# Varying a nanobody against a phosphopantetheine attachment site

Our target was the phosphopantetheine attachment site from Streptosporangiaceae.

Target sequence: MSKDLSQEKVVEGLTGFVRERFLSGDGTGFDEHTPLLAWGILTSLNSAILLNHIAREYGVAVPMERVDEVSFRDVRSIAAMICESAETTA

Starting nanobody, numbered sequentially rather than by an antibody scheme: EVQLVESGGGLVQPGGSLTLSCAASGFTFSSALRAWYRQAPGKKRELVAYILDVGTPDYMKSVKGRFTISRDNAKNSVYLQMNSLRAEDTAVYYCAADDYYRKEVYWGQGTLVTVSS

Predicted complex (target, then binder):
């Protein structure tokens, strides 16, 4: 067993969070590759809520300025960032 | 019942200062996201500033250096110190709190800030 915080579990958790909190539970067509910024799912209104969730659930503090098309393009991109940050935390 | 009540809004000259307050009751927000949002006429509500439970504030670009968010957990309150106010800061300001475990965002009724030139 080689992973306690797997990227797949982070992807599942974030996908569920976005679906529940930002899509009112109606995630028709939404998955871990859906563009968050381009589709307007992640806005300045709900970004703080997502950043807080990441900090509490995964222990990673992400400054608002990092909410961009590279790191926050989709759920899988966010999950990769979280897992990389968790690896460097001692 | 959780309630957030904003106060401190009003009419102020450009270059002036205001301090907004947000008192919470029915819930202790020492471990919650606290934030200020604003909505100008004809615009969408936008995030102005927030502070996490560990006291790491962040701000929208246009208010950095002019606005300061702070929290007083003993009084279950957050504040927004607004300095060097400009006409574009005119908006209804809303206090928000997100209780992580209840998965629910709480909002106040808003306090109007008018900066007249």
């Amino acid at each position: 067993m080689s992973k306690d915080l797997s990227q797949e579990k982070v992807v599942e958790g974030l996908t569920g969070f976005v679906r529940e909190r930002f899509l009112s539970g109606d995630g028709t067509g939404f998955d871990e590759h859906t563009p968050l910024l381009a589709w307007g799912i992640l806005t300045s209104l709900n970004s703080a809520i997502l950043l807080n969730h990441i900090a509490r659930e995964y222990g990673v503090a992400v400054p608002m300025e990092r909410v961009d098309e590279v790191s926050f393009r989709d759920v899988r991109s966010i999950a990769a960032m979280i897992c990389e940050s968790a690896e460097t935390t001692a | 019942e959780v309630q957030l009540v904003e106060s401190g809004g009003g009419l102020v000259q450009p270059g002036g200062s205001l301090t907004l307050s947000c008192a919470a009751s029915g819930f202790t927000f020492s471990s919650a996201l606290r934030a200020w949002y604003r909505q100008a006429p004809g615009k969408k509500r936008e995030l102005v500033a927030y502070i996490l439970d560990v006291g790491t504030p962040d701000y929208m670009k246009s208010v950095k250096g002019r606005f300061t968010i702070s929290r007083d957990n003993a009084k279950n309150s957050v504040y927004l110190q607004m300095n060097s106010l400009r006409a574009e800061d005119t908006a209804v300001y809303y206090c928000a709190a997100d209780d992580y475990y209840r998965k629910e965002v709480y909002w106040g009724q808003g306090t109007l800030v008018t900066v007249s030139s």

Every structure and binding effect that follows was predicted by computation, and none was measured.

## 1. Y100→D + Y101→G

For the binder carrying Y100→D + Y101→G, predicted association was disfavored relative to the template, meaning our best design so far, here the starting nanobody. In CDR3, Y100 had hydrogen-bonded to target H53 and E57 and rested against H53 and R56, while its neighbor Y101 had hydrogen-bonded to target R56. The mutant had no reliable pose, and we could not apportion the loss between the changes.

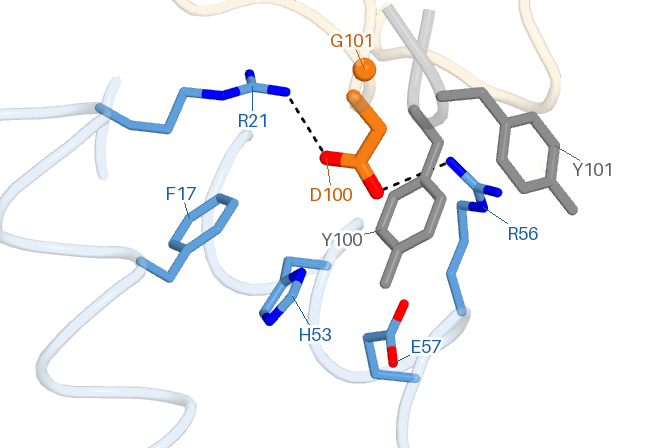
Y100→D + Y101→G near target H53, R56 and E57, with old side chains gray, new ones orange and target residues blue. Each close-up shows one of several predicted models, with close polar atoms joined by dashes; some don't hold up in repeat predictions, and the text doesn't count them.

## 2. D53→L

Once D53→L was made, the binder was expected to grip the target more loosely than the template did. This CDR2 aspartate had formed a salt bridge with R56 on a target helix. Leucine offers neither charge nor side-chain hydrogen bonds, so it may have been a poor match for that polar spot, though its placement was uncertain.

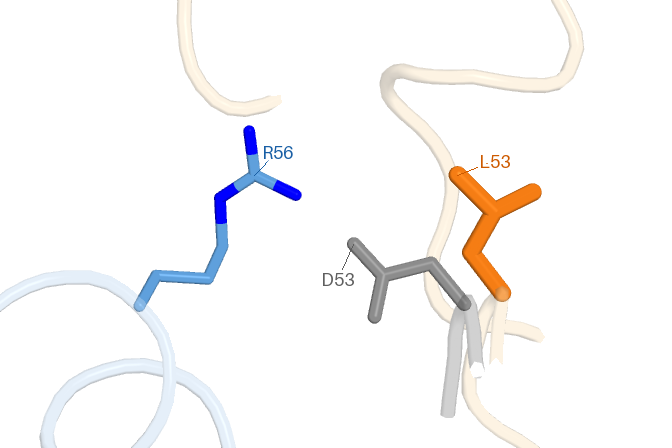
D53→L beside target R56, with the mutant laid onto the template's pose.

## 3. D53→Q

With D53→Q, the prediction was likely a poorer binder than the template. Glutamine kept the position polar, but it is longer than aspartate and cannot form the salt bridge to target R56. No dependable complex emerged, so we could infer only that polarity alone was not enough.

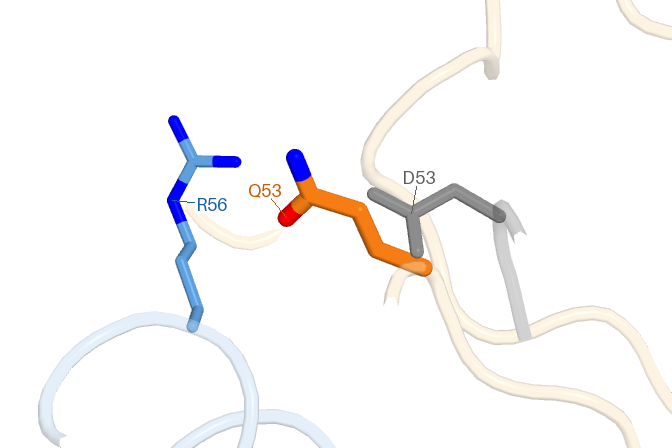
D53→Q beside target R56.

## 4. S31→T + D58→M

S31→T + D58→M was predicted to come out behind the template. In CDR1, S31 had only grazed target R56, whereas D58 in CDR2 had hydrogen-bonded to the backbone of target M64. Methionine is ill suited to that bond, which made it the likelier culprit, but the changes came together and the mutant could not be placed with confidence.

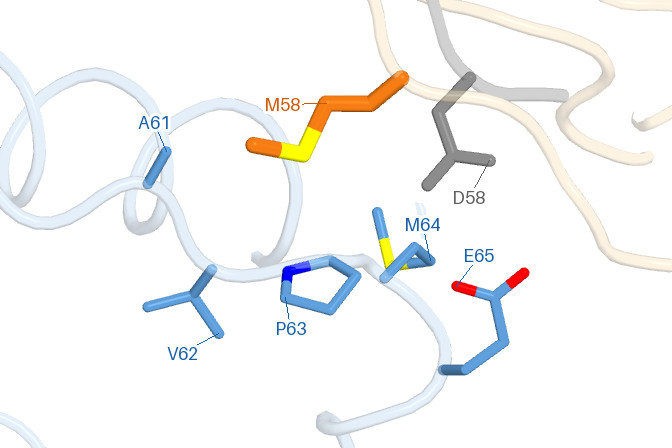
D58→M beside the target stretch from A61 to E65.

## 5. Y100→F + K103→G

Relative to the template, Y100→F + K103→G made the nanobody a poorer predicted binder. Phenylalanine kept the ring but lacked the hydroxyl for bonding to target H53 and E57. Glycine removed a side chain that had leaned on target R21, and may also have loosened CDR3. With no trustworthy pose, the cause stayed open, and the starting design remained our template.

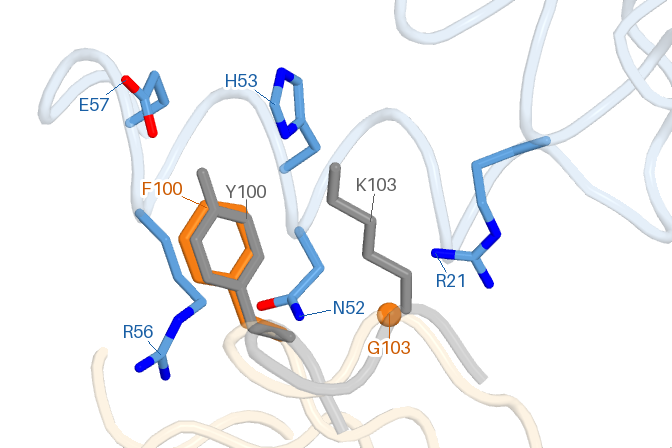
Y100→F + K103→G near target R21, H53, R56 and E57, with the mutant laid onto the template's pose.

## 6. R34→M

For the binder carrying R34→M, computed association was favored over the template. Neither arginine nor methionine at this CDR1 position made lasting contact with the target, so direct contacts did not explain the gain. Elsewhere, binder K103 newly settled against target E20, which hinted at an indirect effect on how the loops sat. We carried M34 forward in the new template.

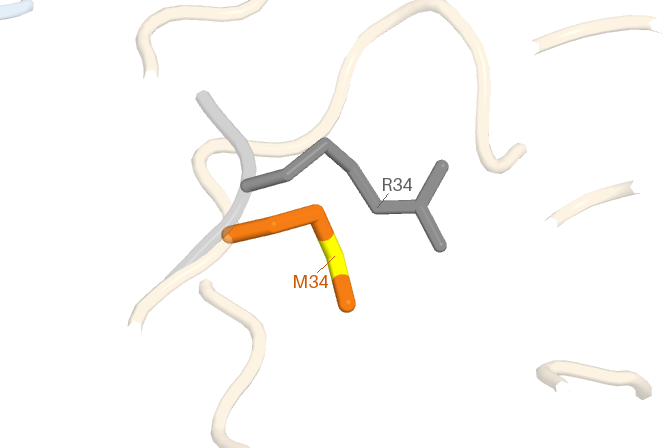
R34→M, with no target residue close enough to be drawn.

## 7. Y100→H

Once Y100→H was made, the modelled grip was far looser than the template's. Tyrosine had reached target H53 and E57 with hydrogen bonds while lying against H53 and R56. Histidine's shorter ring may have brought polar atoms into that patch without suitable partners, although there was no reliable pose to check this against.

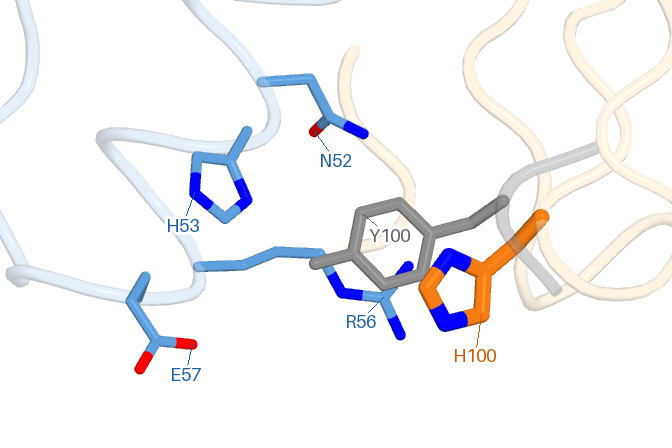
Y100→H near target N52, H53, R56 and E57.

## 8. Y50→F + Y100→A

Y50→F + Y100→A gave what was likely a far better binder than the template, according to the prediction. In CDR2, F50 lay against target A48 and M64 just as tyrosine had, and shedding the hydroxyl may have suited those nonpolar neighbors. Binder A100 gave up the tyrosine's hydrogen bonds and merely brushed target R21 and R56. Meanwhile, binder D53 gained a backbone hydrogen bond to target N52.

So a well-connected side chain had proved dispensable, at least in this pairing. Neither change could take the credit alone, and both entered the template.

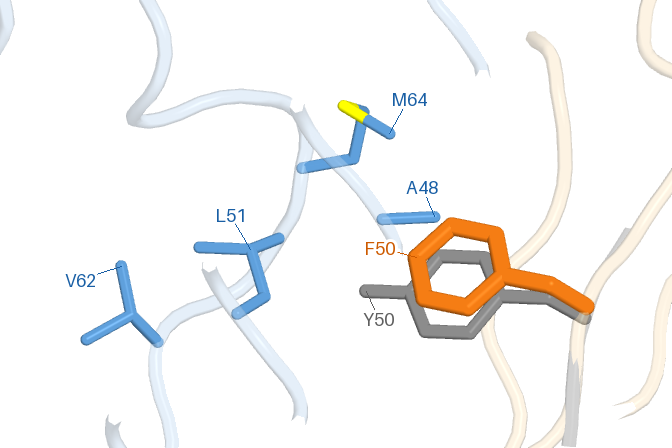
Y50→F among target A48, L51, V62 and M64.

## 9. L33→F + D58→K

L33→F + D58→K was expected to finish far behind the template. In CDR1, L33 had nestled against A48, I49 and N52 on the target helix, where phenylalanine may have been too bulky. Lysine at binder position 58 could not accept a hydrogen bond from the target M64 backbone as aspartate could. Either might have hurt, and no convincing bound arrangement was found.

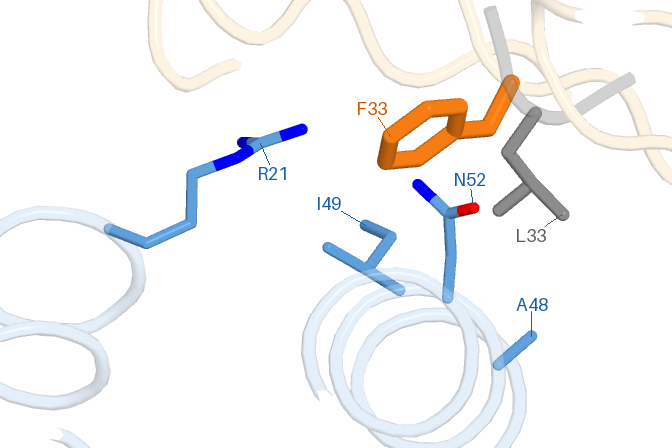
L33→F near target R21, A48, I49 and N52.

## 10. L52→T + D58→F

Relative to the template, L52→T + D58→F made the nanobody a far poorer binder in the prediction. Binder L52 had rested on target N52, and threonine offered less nonpolar surface for that job. Phenylalanine put a large ring where D58 had bonded to the target backbone. Both were plausible costs within CDR2, but the mutant's pose was unresolved.

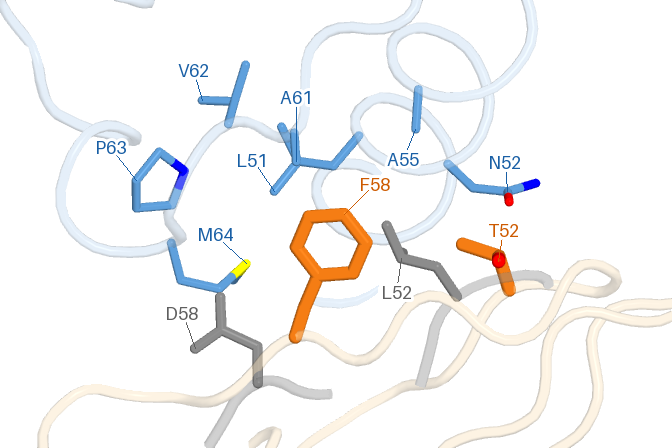
L52→T + D58→F near target L51, N52, A55 and A61 to M64.

## 11. D53→T + T56→I

For the binder carrying D53→T + T56→I, predicted association was favored over the template. T53 lost the salt bridge to target R56 but packed against that residue instead. It also kept the backbone hydrogen bond to target N52 and added a side-chain bond to it. Binder I56 lightly touched A61 in a target loop, where threonine had made no persistent contact.

The new bond may have compensated for the lost charge, though the isoleucine could also have supplied the gain. Both changes joined the template.

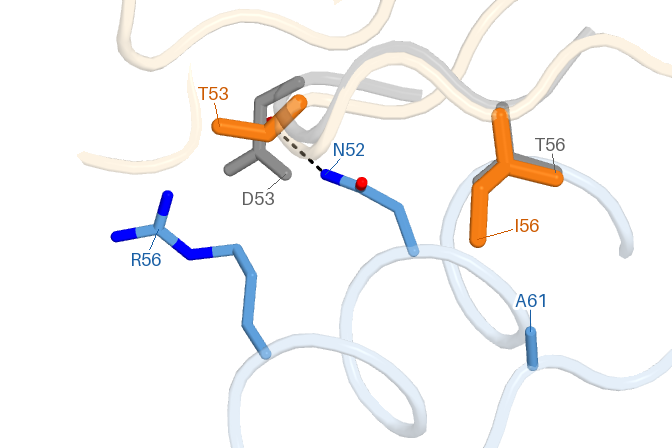
D53→T + T56→I beside target N52, R56 and A61.

## 12. F50→M + D58→N

F50→M + D58→N was computed to fall far behind the template. Locally, things looked attractive: binder N58 hydrogen-bonded to the backbone of target V62 and M64 and lay against P63 and M64, and binder I56 settled onto target A61.

But binder M50 now touched target A48 and L51 rather than A48 and M64. In the framework, Y37 lost its hydrogen bonds to target S44 and the L45 backbone, and binder L47 came away from target S44. The binder may have shifted, enriching one edge of the interface at the expense of another.

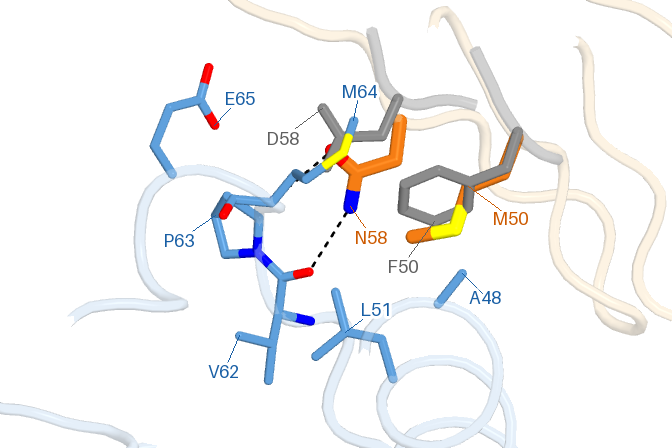
F50→M + D58→N near target A48, L51, V62, P63 and M64.

## 13. A100→Y + K103→A

Relative to the template, A100→Y + K103→A left the nanobody a roughly equivalent predicted binder. Y100 recovered its contacts with target H53, R56 and E57, and binder Y101 regained its hydrogen bond to target R56. Binder A103 still touched target R21 but lost the lysine's packing and salt bridge with target E20. Gains and losses may have cancelled, or both may have been small. We kept the template.

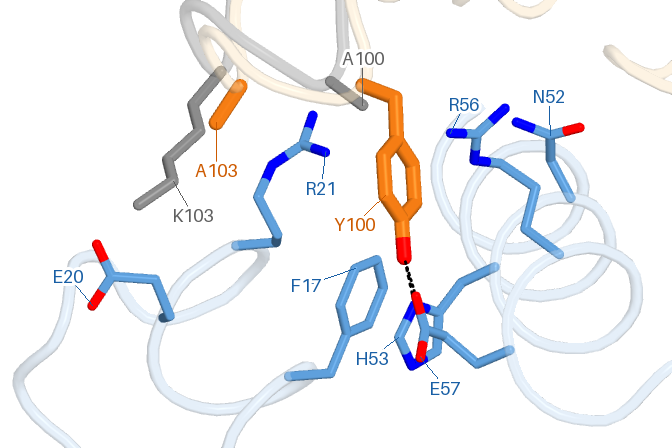
A100→Y + K103→A near target E20, R21, H53, R56 and E57.

## 14. L52→N + T53→W

Once L52→N + T53→W was made, the binder was predicted to hold the target far more loosely than the template did. Both original residues had engaged target N52, leucine by packing and threonine by hydrogen bonding. No credible pose emerged, but a polar replacement for leucine and a bulky one for threonine could each have disrupted that fit.

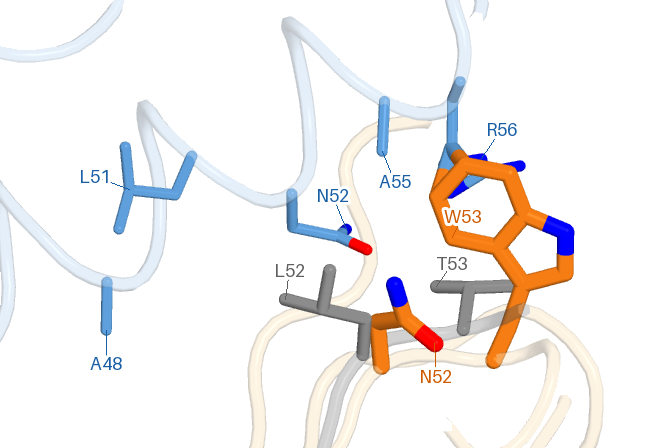
Binder changes L52→N + T53→W facing target L51, N52, A55 and R56.

## 15. L33→W + K103→D

With L33→W + K103→D, the modelled verdict was likely a far poorer binder than the template. Tryptophan may have crowded the leucine's seat on target A48, I49 and N52. Aspartate reversed the charge that had paired with target E20, inviting repulsion. The complex was too uncertain to confirm either idea.

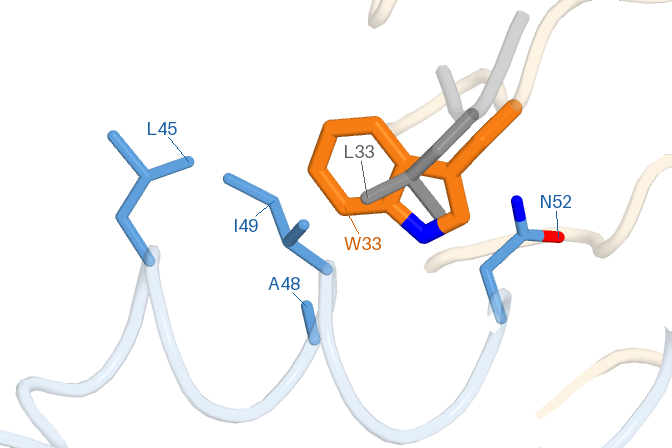
L33→W near target L45, A48, I49 and N52.

## 16. D98→G + K103→M

D98→G + K103→M was predicted to trail the template by a wide margin. Binder D98 had formed a salt bridge with target R21 and rested on I49, while binder K103 had paired with target E20. This mutant, which could not be reliably positioned, removed both CDR3 charges. Losing that complementarity was a reasonable explanation, perhaps compounded by glycine's flexibility.

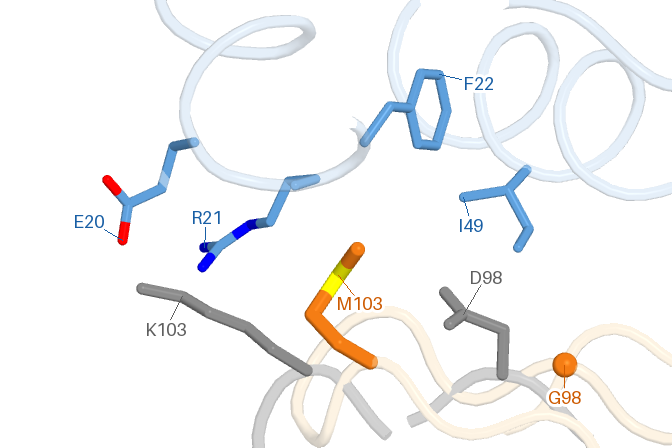
D98→G + K103→M near target E20, R21, F22 and I49.

## 17. T53→E

For the binder carrying T53→E, computed association was on par with the template. Glutamate preserved the backbone and side-chain hydrogen bonds to target N52, and replaced packing against target R56 with a salt bridge. Apparently either way of meeting that arginine served about equally well, so T53 stayed.

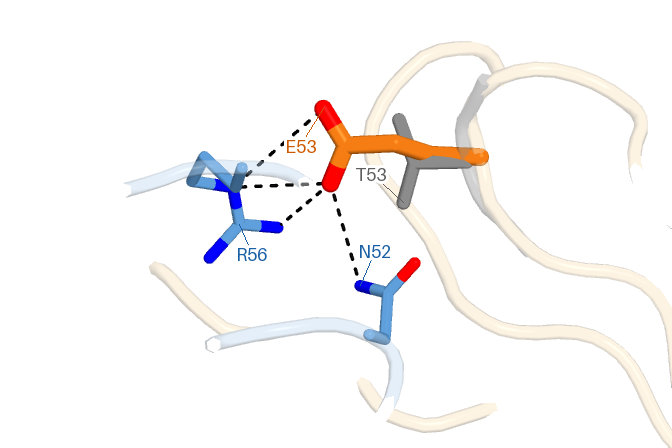
T53→E beside target N52 and R56.

## 18. F50→Y + K103→A

Once F50→Y + K103→A was made, the expected grip was looser than the template's. Binder Y50 still lay against target A48 and M64, while binder A103 kept target R21 but lost E20. The same alanine had been tolerated in mutant 13, which cast suspicion on the added hydroxyl. However, Y100 might have compensated there, so neither change was isolated.

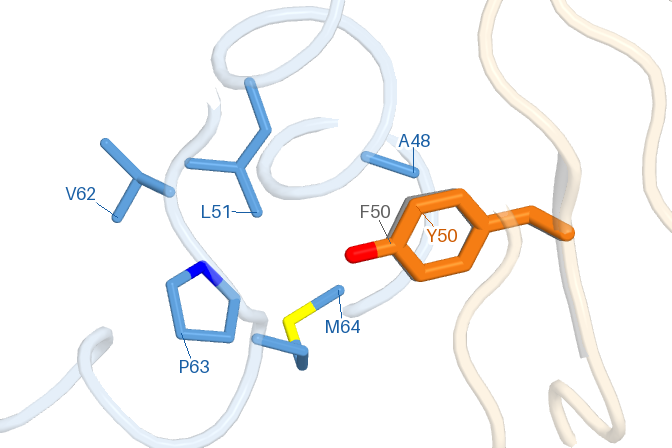
F50→Y among target A48, L51, V62, P63 and M64.

## What this target wanted

The best design overall was mutant 11, which carried R34→M + Y50→F + D53→T + T56→I + Y100→A. It was predicted to bind far better than the start, with a confidently modelled interface.

Its sequence was: EVQLVESGGGLVQPGGSLTLSCAASGFTFSSALMAWYRQAPGKKRELVAFILTVGIPDYMKSVKGRFTISRDNAKNSVYLQMNSLRAEDTAVYYCAADDAYRKEVYWGQGTLVTVSS

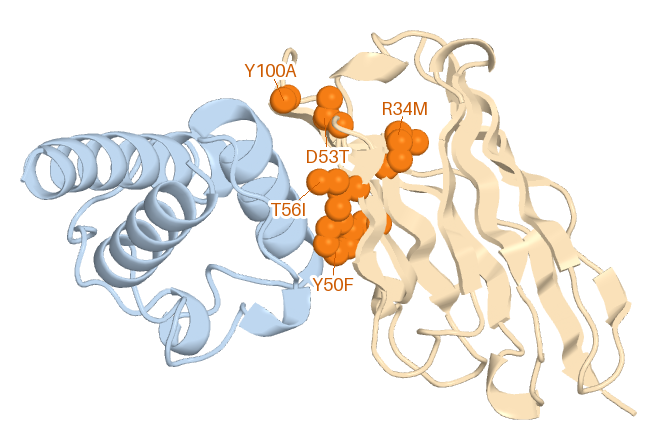
The whole final complex, with the target pale blue, the binder pale orange and side chains that differ from the start as orange spheres.

The predictions favored a largely nonpolar center: binder L33 against target A48, I49 and N52, binder F50 against target A48 and M64, and binder L52 against target N52. Around it, binder Y37, L47 and V105 covered target S44 and L45, and binder M60 met target M64, though these supporting positions were never varied.

They also favored well-matched polar groups. Binder D58 bonded to the target M64 backbone, and threonine or glutamate at binder position 53 engaged both N52 and R56 of the target. Binder D98 and K103 met the opposite charges of target R21 and E20, although the lysine was replaceable in one pairing. Methionine was preferred to arginine at binder position 34 without steady contact, and I56 arrived in a favorable pair. Binder position 100 accommodated alanine or tyrosine, depending on its companions.

What the predictions most directly disfavored in the binder was histidine at 100 and leucine or glutamine at 53. Large aromatics at 33, small polar residues at 52, replacements for D58 and removal of the D98 and K103 charges also fared badly, but always in paired changes. Overall, they favored nonpolar side chains that fitted the target's helical surface, flanked by suitable polar partners, over extra local contacts gained at a cost elsewhere.